# Mutating a helical minibinder against a phage integrase SAM-like domain

The surface that the binder covers is a largely helical face of a Bacillales protein containing a phage integrase N-terminal SAM-like domain. It presents several leucines, a valine, a methionine and a tyrosine, interspersed with lysines, histidines and acidic residues.

The target sequence, which may be one domain of the protein, is: MYGRKHGVFSIQLEEVNISTKKKSFEKSGTPIPQALEIVYQQMRIAGNRIRTIESYDYIINQFLKFNKLEFVEGITVESMYSYLDFINVSHQTKLIRLKSIKAVLCKFHNNG

The starting binder, 70 residues long, is: SKKEKIKKAVKLVLKLAKKYGLSSILATLTALIKVLTIIEESDDDISDEELEKAAKAAVKKAAKAAKKKQ

The two are predicted to dock like this:
């Protein structure tokens, strides 16, 4: 049965496929600004402080701008390496930023 | 130096991820974070052999966990 939530997914997939193919999927991929808005909404609902959300936003946007990334699917380990090599911060700070970016990517995966 | 160890760690994790067929960026990042944490805790005395062993273990564990999700 499954079915109610998964059926909604299936129904949504079929109807969205028709509409989405015509509107947003000219170029394959999920736009990062769209994906981030969903993540920030989820963080707000979960009770995260605005300062926490702003910290994530700062980190992820710095990473995205450095690599000039437009789509979630374009994020790679190599793009992460380039970013970490570029920033001049302590190893502990690099670990914190890496964990924050991973947390965002985990949310992207779960939402996709 | 710690910076050079980090560069080696990233290259090792990328190489091993390809070798073990690990296609998930999340799993690869998990392995990378684990290796970088080991470097942070090791006072920069970790040898290249120890680093390679740690990277292999982290990538294999991440690959096992990724297949379990399937």

Helix 2 of the binder lays I25, L26, T28, L29, L32, I33, L36 and E40 against the target, and its T30 forms a hydrogen bond with target K102. From helix 1, I6, V10 and L14 meet target H91, Y81 and V77, respectively, while K7 forms a salt bridge with target D85. Any residue numbered above 70 belongs to the target.

Structures and outcomes alike are computed, so each verdict reflects a predicted interface and not an assay. Each mutant is made from, and compared with, the best design so far, called the baseline.

## L29F

L29F leaves the ranking essentially unchanged. The leucine, in helix 2, touches target M80 and K102, and phenylalanine extends this to V77, L98 and L105. Binder I25 loses its contact with V77, however, so the ring may partly redistribute existing packing. The starting design remains the baseline.

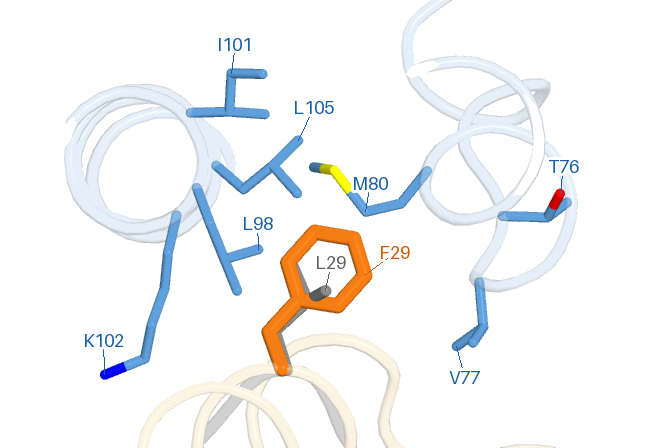
L29F among target V77, M80, L98, K102 and L105, with the old side chain gray, the new one orange and target residues blue. Dashes in these pictures mark polar contacts in a single prediction; only those that persist from model to model count as bonds in the text.

## V10I/L36V

The V10I/L36V mutant ranks level with the baseline and is not kept. In helix 1, the larger isoleucine retains target Y81 and adds L84. In helix 2, valine keeps L95 but gives up both packing and a backbone hydrogen bond with H91, which gains a hydrogen bond from binder E40. These gains and losses may offset one another.

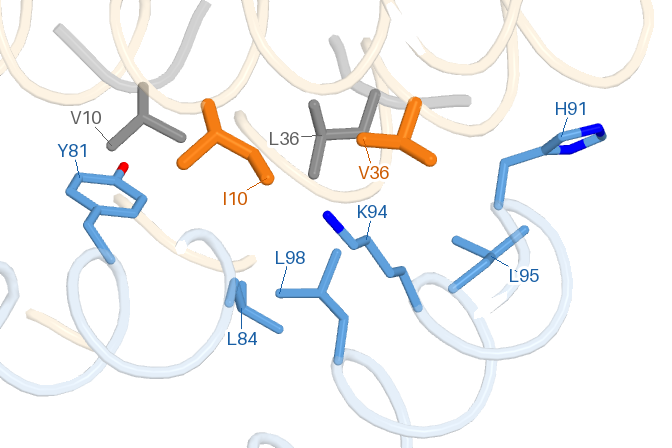
V10I and L36V with target Y81, L84, H91 and L95.

## L26G/L29F/L32G

With L26G/L29F/L32G, the modelled interface deteriorates sharply. The binder can no longer be placed reliably, so its new contacts are unknown. Since L29F alone is neutral, the glycines are the likelier cause: they remove side chains that cover target L98, L105, C106 and H109, and their flexibility may weaken helix 2. The mutant is discarded.

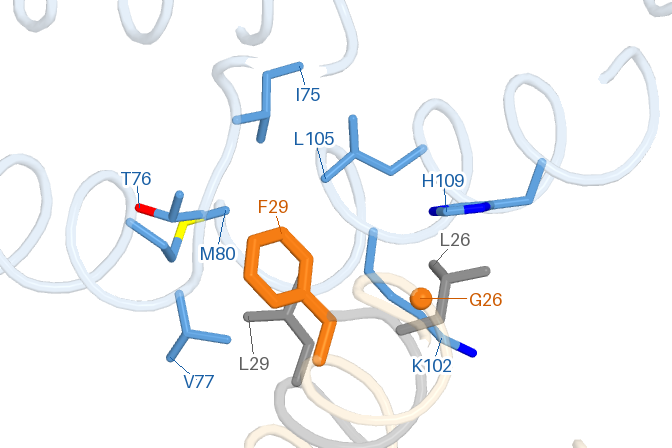
L26G and L29F with target V77, M80, K102, L105 and H109.

## L14I/L29M/L32M

L14I/L29M/L32M ranks far higher and becomes the baseline. Binder I14 keeps target V77 and adds Y81. M29 retains M80 and K102 while reaching L98 and I101, whereas M32 only grazes V77, M80 and its former partner L98. Elsewhere, binder K3 gains a hydrogen bond to N88, and E40 a backbone hydrogen bond to H91. Flexible, unbranched methionine may fit the hydrophobic surface around position 29 better than leucine, but the contributions of the three mutations cannot be separated.

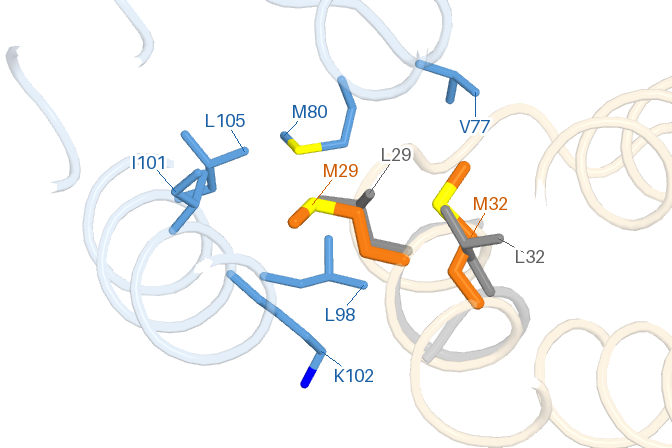
L29M and L32M beside target V77, M80, L98, I101 and K102.

## K11R/I14R

The helix 1 pair K11R/I14R is expected to help, and both mutations are carried forward. R14 gives up target V77 but stays against Y81 and forms a salt bridge with E78. R11 has no stable partner, whereas the lysine touches Y81. Binder T28 and M32 now meet Y81 and I25 meets L105, while V10 leaves Y81 and the salt bridges from K7 to D85 and K18 to E78 disappear. Arginine plausibly suits position 14 by combining a nonpolar stem with a positive tip, although it is not tested alone.

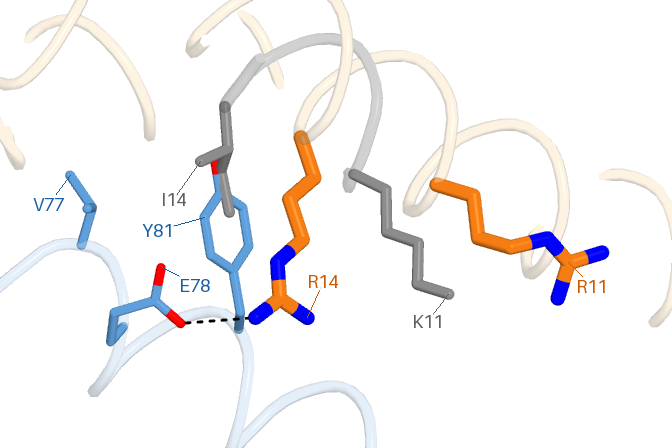
K11R and I14R with target V77, E78 and Y81.

## L26V

L26V makes no appreciable difference and is not adopted. Valine preserves the contacts with target L105 and C106 and exchanges H109 for K102. Binder M32 gains M80, while T28 loses Y81. A smaller hydrophobic side chain appears sufficient near the start of helix 2.

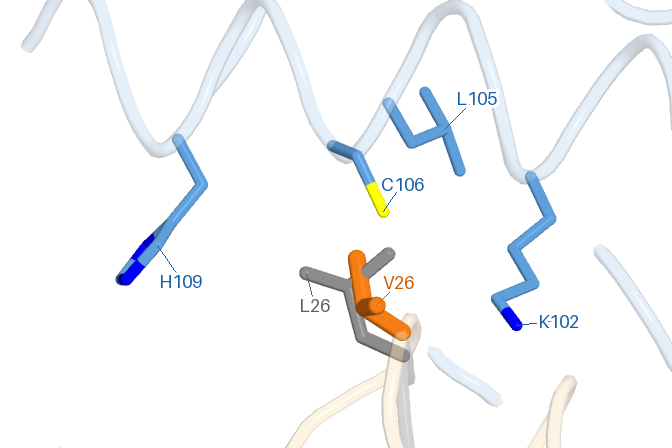
L26V beside target K102, L105, C106 and H109.

## R14V/I25P/T28W

R14V/I25P/T28W ranks lower, so the baseline stands. V14 keeps target Y81 but cannot pair with E78. P25 retains only T76, losing I75, V77 and L105. W28 adds L84 to the threonine's partners, and binder V10 replaces M32 against Y81, while E40 loses its backbone hydrogen bond to H91. The missing salt bridge and reduced packing at position 25 may outweigh anything the tryptophan offers.

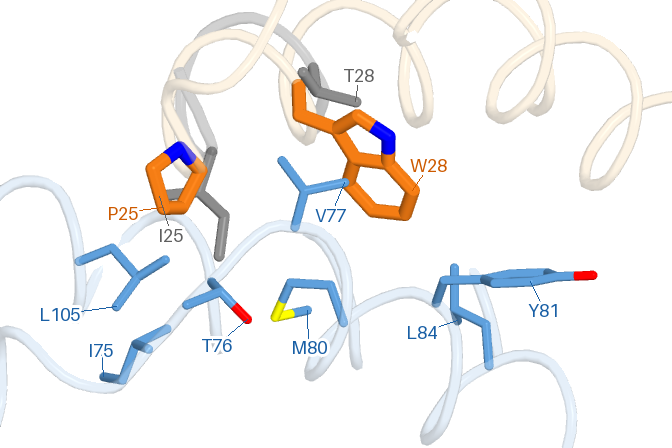
I25P and T28W with target I75, T76, V77, M80, Y81 and L84.

## I25Y

On its own, I25Y is expected to hurt severely, and it is rejected. Isoleucine nestles against target I75, T76, V77 and L105, but tyrosine makes no lasting contact, and binder M29 also loses L98. The site probably cannot accommodate a long aromatic side chain without disturbing how the binder sits.

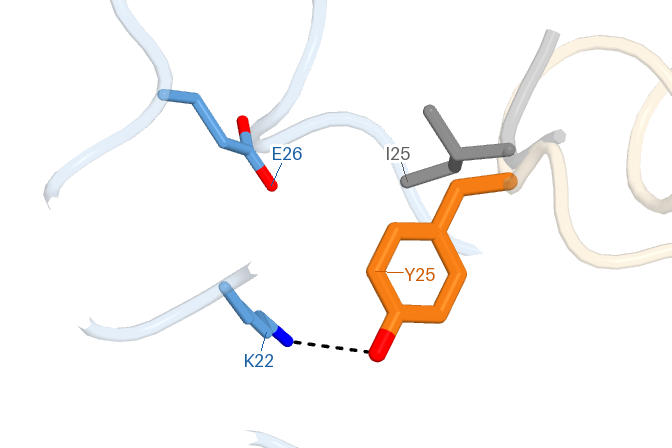
I25Y with target K22 and E26, the old binder superimposed on the new pose.

## I6V/L36Y

The modelled interface deteriorates with I6V/L36Y, and the baseline is retained. Valine at position 6 still touches target H91. Y36 keeps L95 and reaches K94 and L98, but loses the leucine's packing and backbone hydrogen bond with H91. A similar loss is tolerated in V10I/L36V, so the tyrosine's polar hydroxyl or the shorter side chain at position 6 is a likelier explanation.

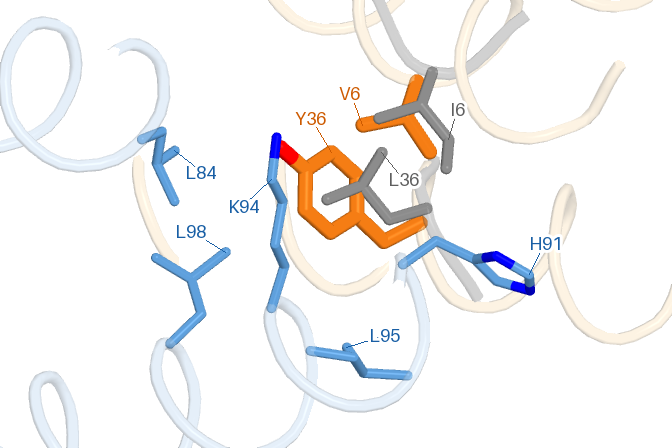
I6V and L36Y with target H91, K94, L95 and L98.

## S23I

S23I has little effect on the ranking and is left behind. This binder loop position only brushes target V77, whether it holds serine or isoleucine. Added hydrophobicity presumably achieves little where the side chain has so little to rest against.

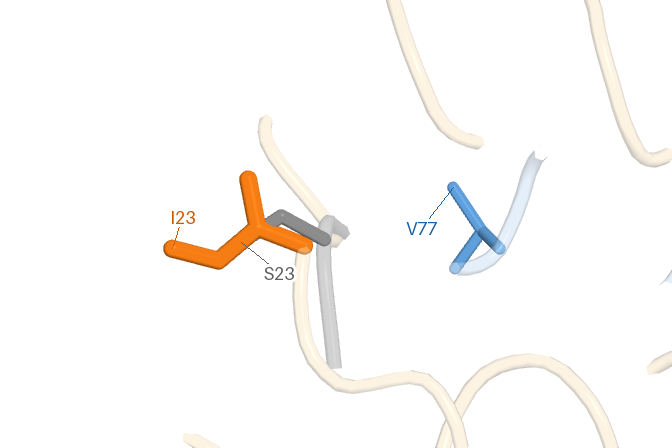
S23I near target V77.

## R14Y/M29W/I33V

R14Y/M29W/I33V ranks far lower and is discarded. Y14 lies against target V77, E78 and Y81 without a salt bridge. W29 keeps the methionine's partners and adds a hydrogen bond to the L98 backbone, while V33 no longer reaches K102. Binder V10 and R11 gain Y81, but T28 loses it, L26 loses L105, and T30 trades its hydrogen bond with K102 for simple packing. Crowding by tryptophan and loss of the charge pair are both possible causes.

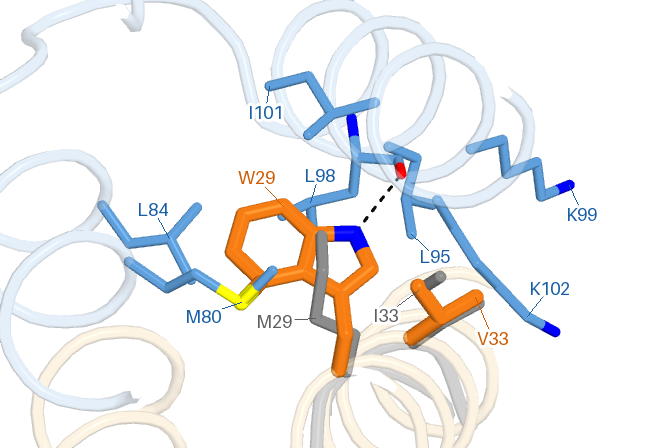
M29W and I33V among target M80, L98, K99, I101 and K102.

## L26N

L26N is expected to hurt and is not kept. Asparagine touches only target C106, surrendering L105 and H109. Because valine also loses H109 without penalty, the cost probably comes from placing a polar amide on a hydrophobic patch and leaving L105 less well covered.

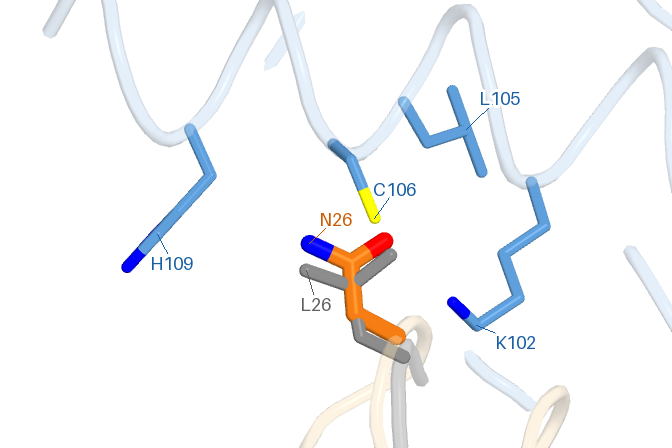
L26N with target K102, L105, C106 and H109.

## S24I/L36Y

With S24I/L36Y, the modelled interface deteriorates greatly, leaving the baseline in place. Binder loop position 24 remains at the fringe of target V77. Y36 again exchanges H91 for K94 and L98 while keeping L95, and binder M32 gains L98. The recurrence of tyrosine makes it a suspect, but these contacts do not explain the size of the drop.

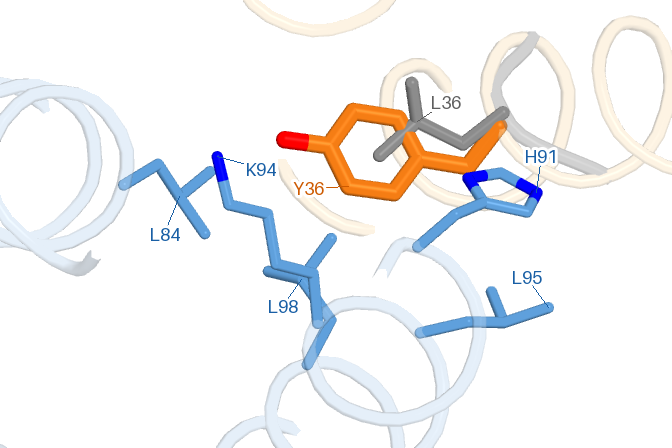
L36Y beside target L84, H91, K94, L95 and L98.

## R14E/I33P/E40Q

R14E/I33P/E40Q falls far below the baseline and is rejected. No reliable arrangement of the complex emerges, so any explanation rests on chemistry. Glutamate at position 14 would face the like charge of target E78. Proline could distort helix 2 where I33 meets L98, K99 and K102. The effect of glutamine at position 40, previously against H91 and L95, cannot be distinguished.

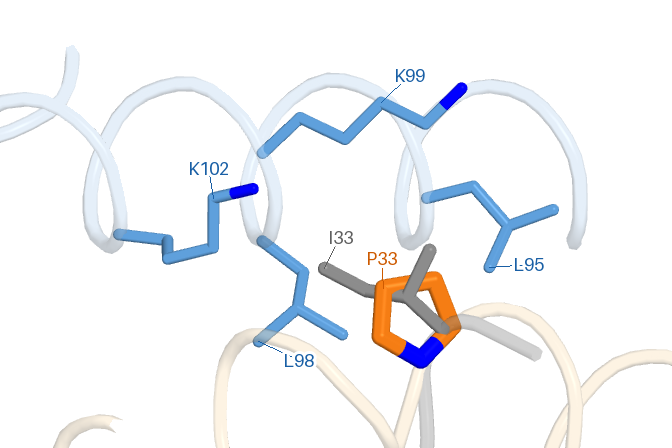
I33P with target L95, L98, K99 and K102.

## T28F/I33W

T28F/I33W is expected neither to help nor to hurt, and the baseline stays. F28 keeps target V77 and M80 but loses Y81, and W33 contacts L95 in place of L98, K99 and K102. Binder I25 loses V77 and M32 loses Y81. Helix 1 may compensate, since I6 gains K94 and both V10 and R11 gain Y81.

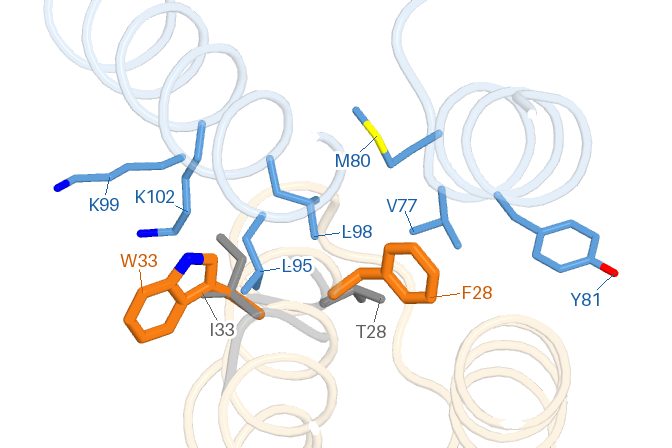
T28F and I33W with target V77, M80, Y81, L95 and L98.

## L36Y/I39V

The L36Y/I39V mutant ranks much lower and is set aside. Y36 once more leaves target H91 and lies against K94, L95 and L98, and shortening binder I39 removes another H91 contact. E40 exchanges its backbone hydrogen bond to H91 for a hydrogen bond to Q92, and M32 loses L84. Three different combinations containing Y36 now rank lower, which implicates the tyrosine without isolating it.

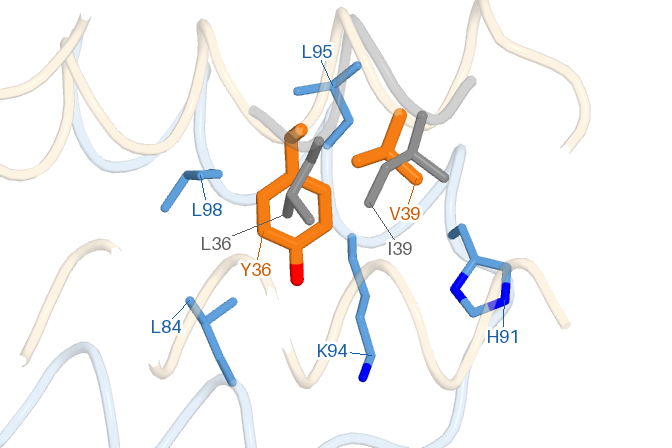
L36Y and I39V with target L84, H91, K94, L95 and L98.

## L36F

The modelled interface improves with L36F, which joins the baseline. Phenylalanine rests on target L95 and L98, and binder M32 also gains L98. Both position 36 and E40 lose their packing and backbone hydrogen bonds with H91, so those interactions appear dispensable. An aromatic ring seems to suit the two target leucines. Tyrosine differs only by a hydroxyl, suggesting that this group is costly to bury or fits poorly near K94.

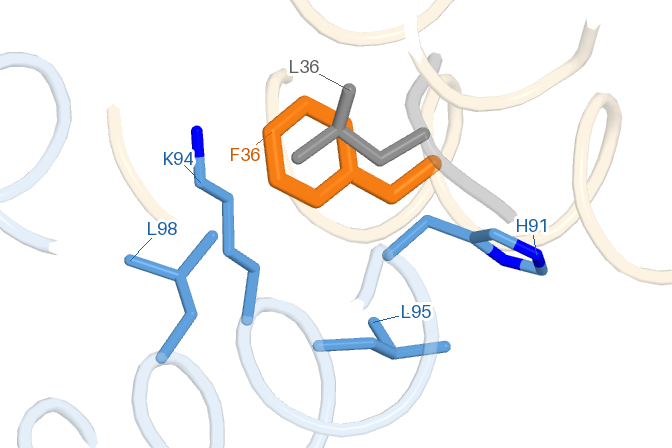
L36F beside target H91, K94, L95 and L98.

## T28V/E40S

T28V/E40S ranks about the same as the baseline and is not adopted. Valine resembles threonine in shape and keeps target V77 and Y81, suggesting that the hydroxyl is unnecessary. Serine loses the glutamate's hydrogen bond to H91 and packing against Q92, and only skims those residues and L95.

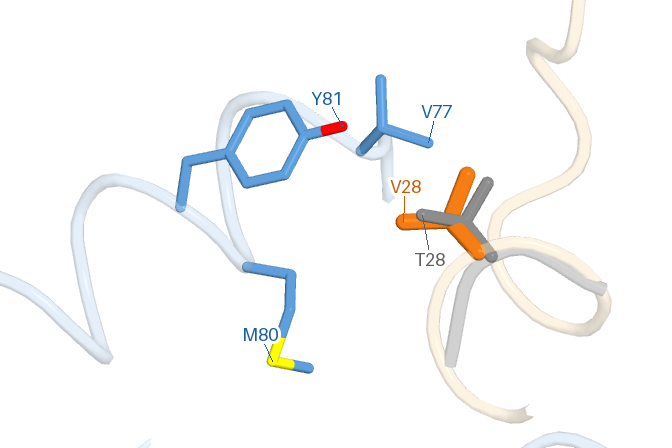
T28V with target V77, M80 and Y81.

## E40S

E40S alone leaves the ranking steady, and the baseline keeps its glutamate. The hydrogen bond to target H91 and the packing against Q92 again give way to marginal contacts. These interactions probably contribute little, as is common for polar contacts that compete with water.

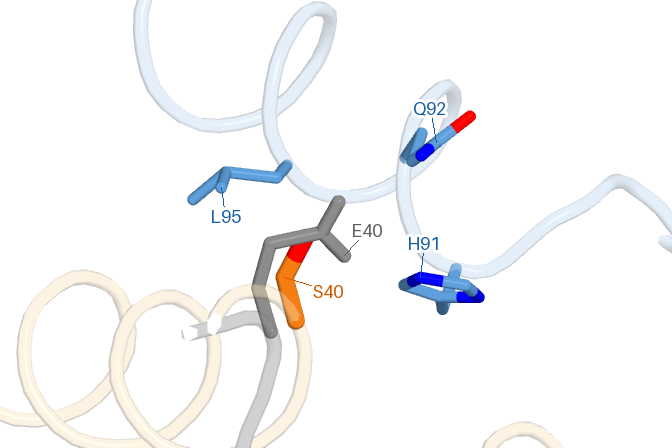
E40S near target H91, Q92 and L95.

## The resulting design and the target's preferences

The best design carries K11R/L14R/L29M/L32M/L36F relative to the start. It ranks far above the starting binder, and its interface is predicted with confidence.

Its sequence is: SKKEKIKKAVRLVRKLAKKYGLSSILATMTAMIKVFTIIEESDDDISDEELEKAAKAAVKKAAKAAKKKQ

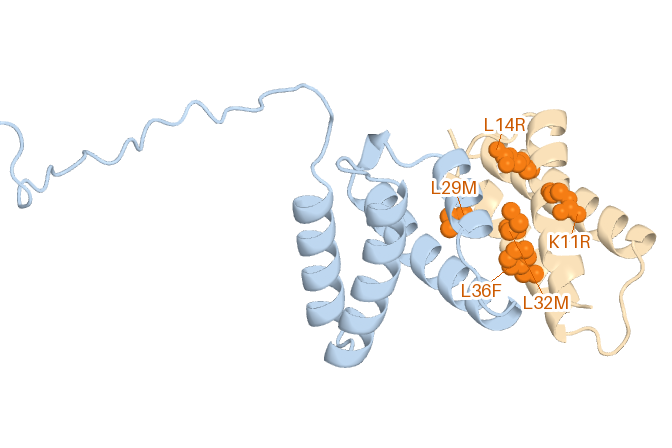
The whole final complex, with the target pale blue, the binder pale orange and the side chains that differ from the start as orange spheres.

The predictions favor a continuous hydrophobic face on binder helix 2. At one end, isoleucine suits position 25, against target T76, V77 and L105, and either leucine or valine serves at position 26, against L105 and C106. In the middle, M29 covers M80, L98, I101 and K102, and M32 meets Y81 and L98, although the methionines are supported only as part of a combined change. I33 spans L95, L98, K99 and K102, and T30 supplies a hydrogen bond to K102. Further along, phenylalanine at position 36, against L95 and L98, is the one gain traced to a single mutation.

On helix 1, the favored design places arginine at position 14 to pair with target E78 and lie against Y81. Every mutant that replaces it ranks lower, though each carries other mutations. Binder positions 23 and 40 appear tolerant of the changes tried, and extra bulk at positions 28 and 33 together brings no predicted benefit.

The predictions argue most directly against tyrosine at position 25 and asparagine at position 26. On the less direct evidence of combined mutations, they also disfavor tyrosine at position 36, and glycine or proline in the contacting face of helix 2.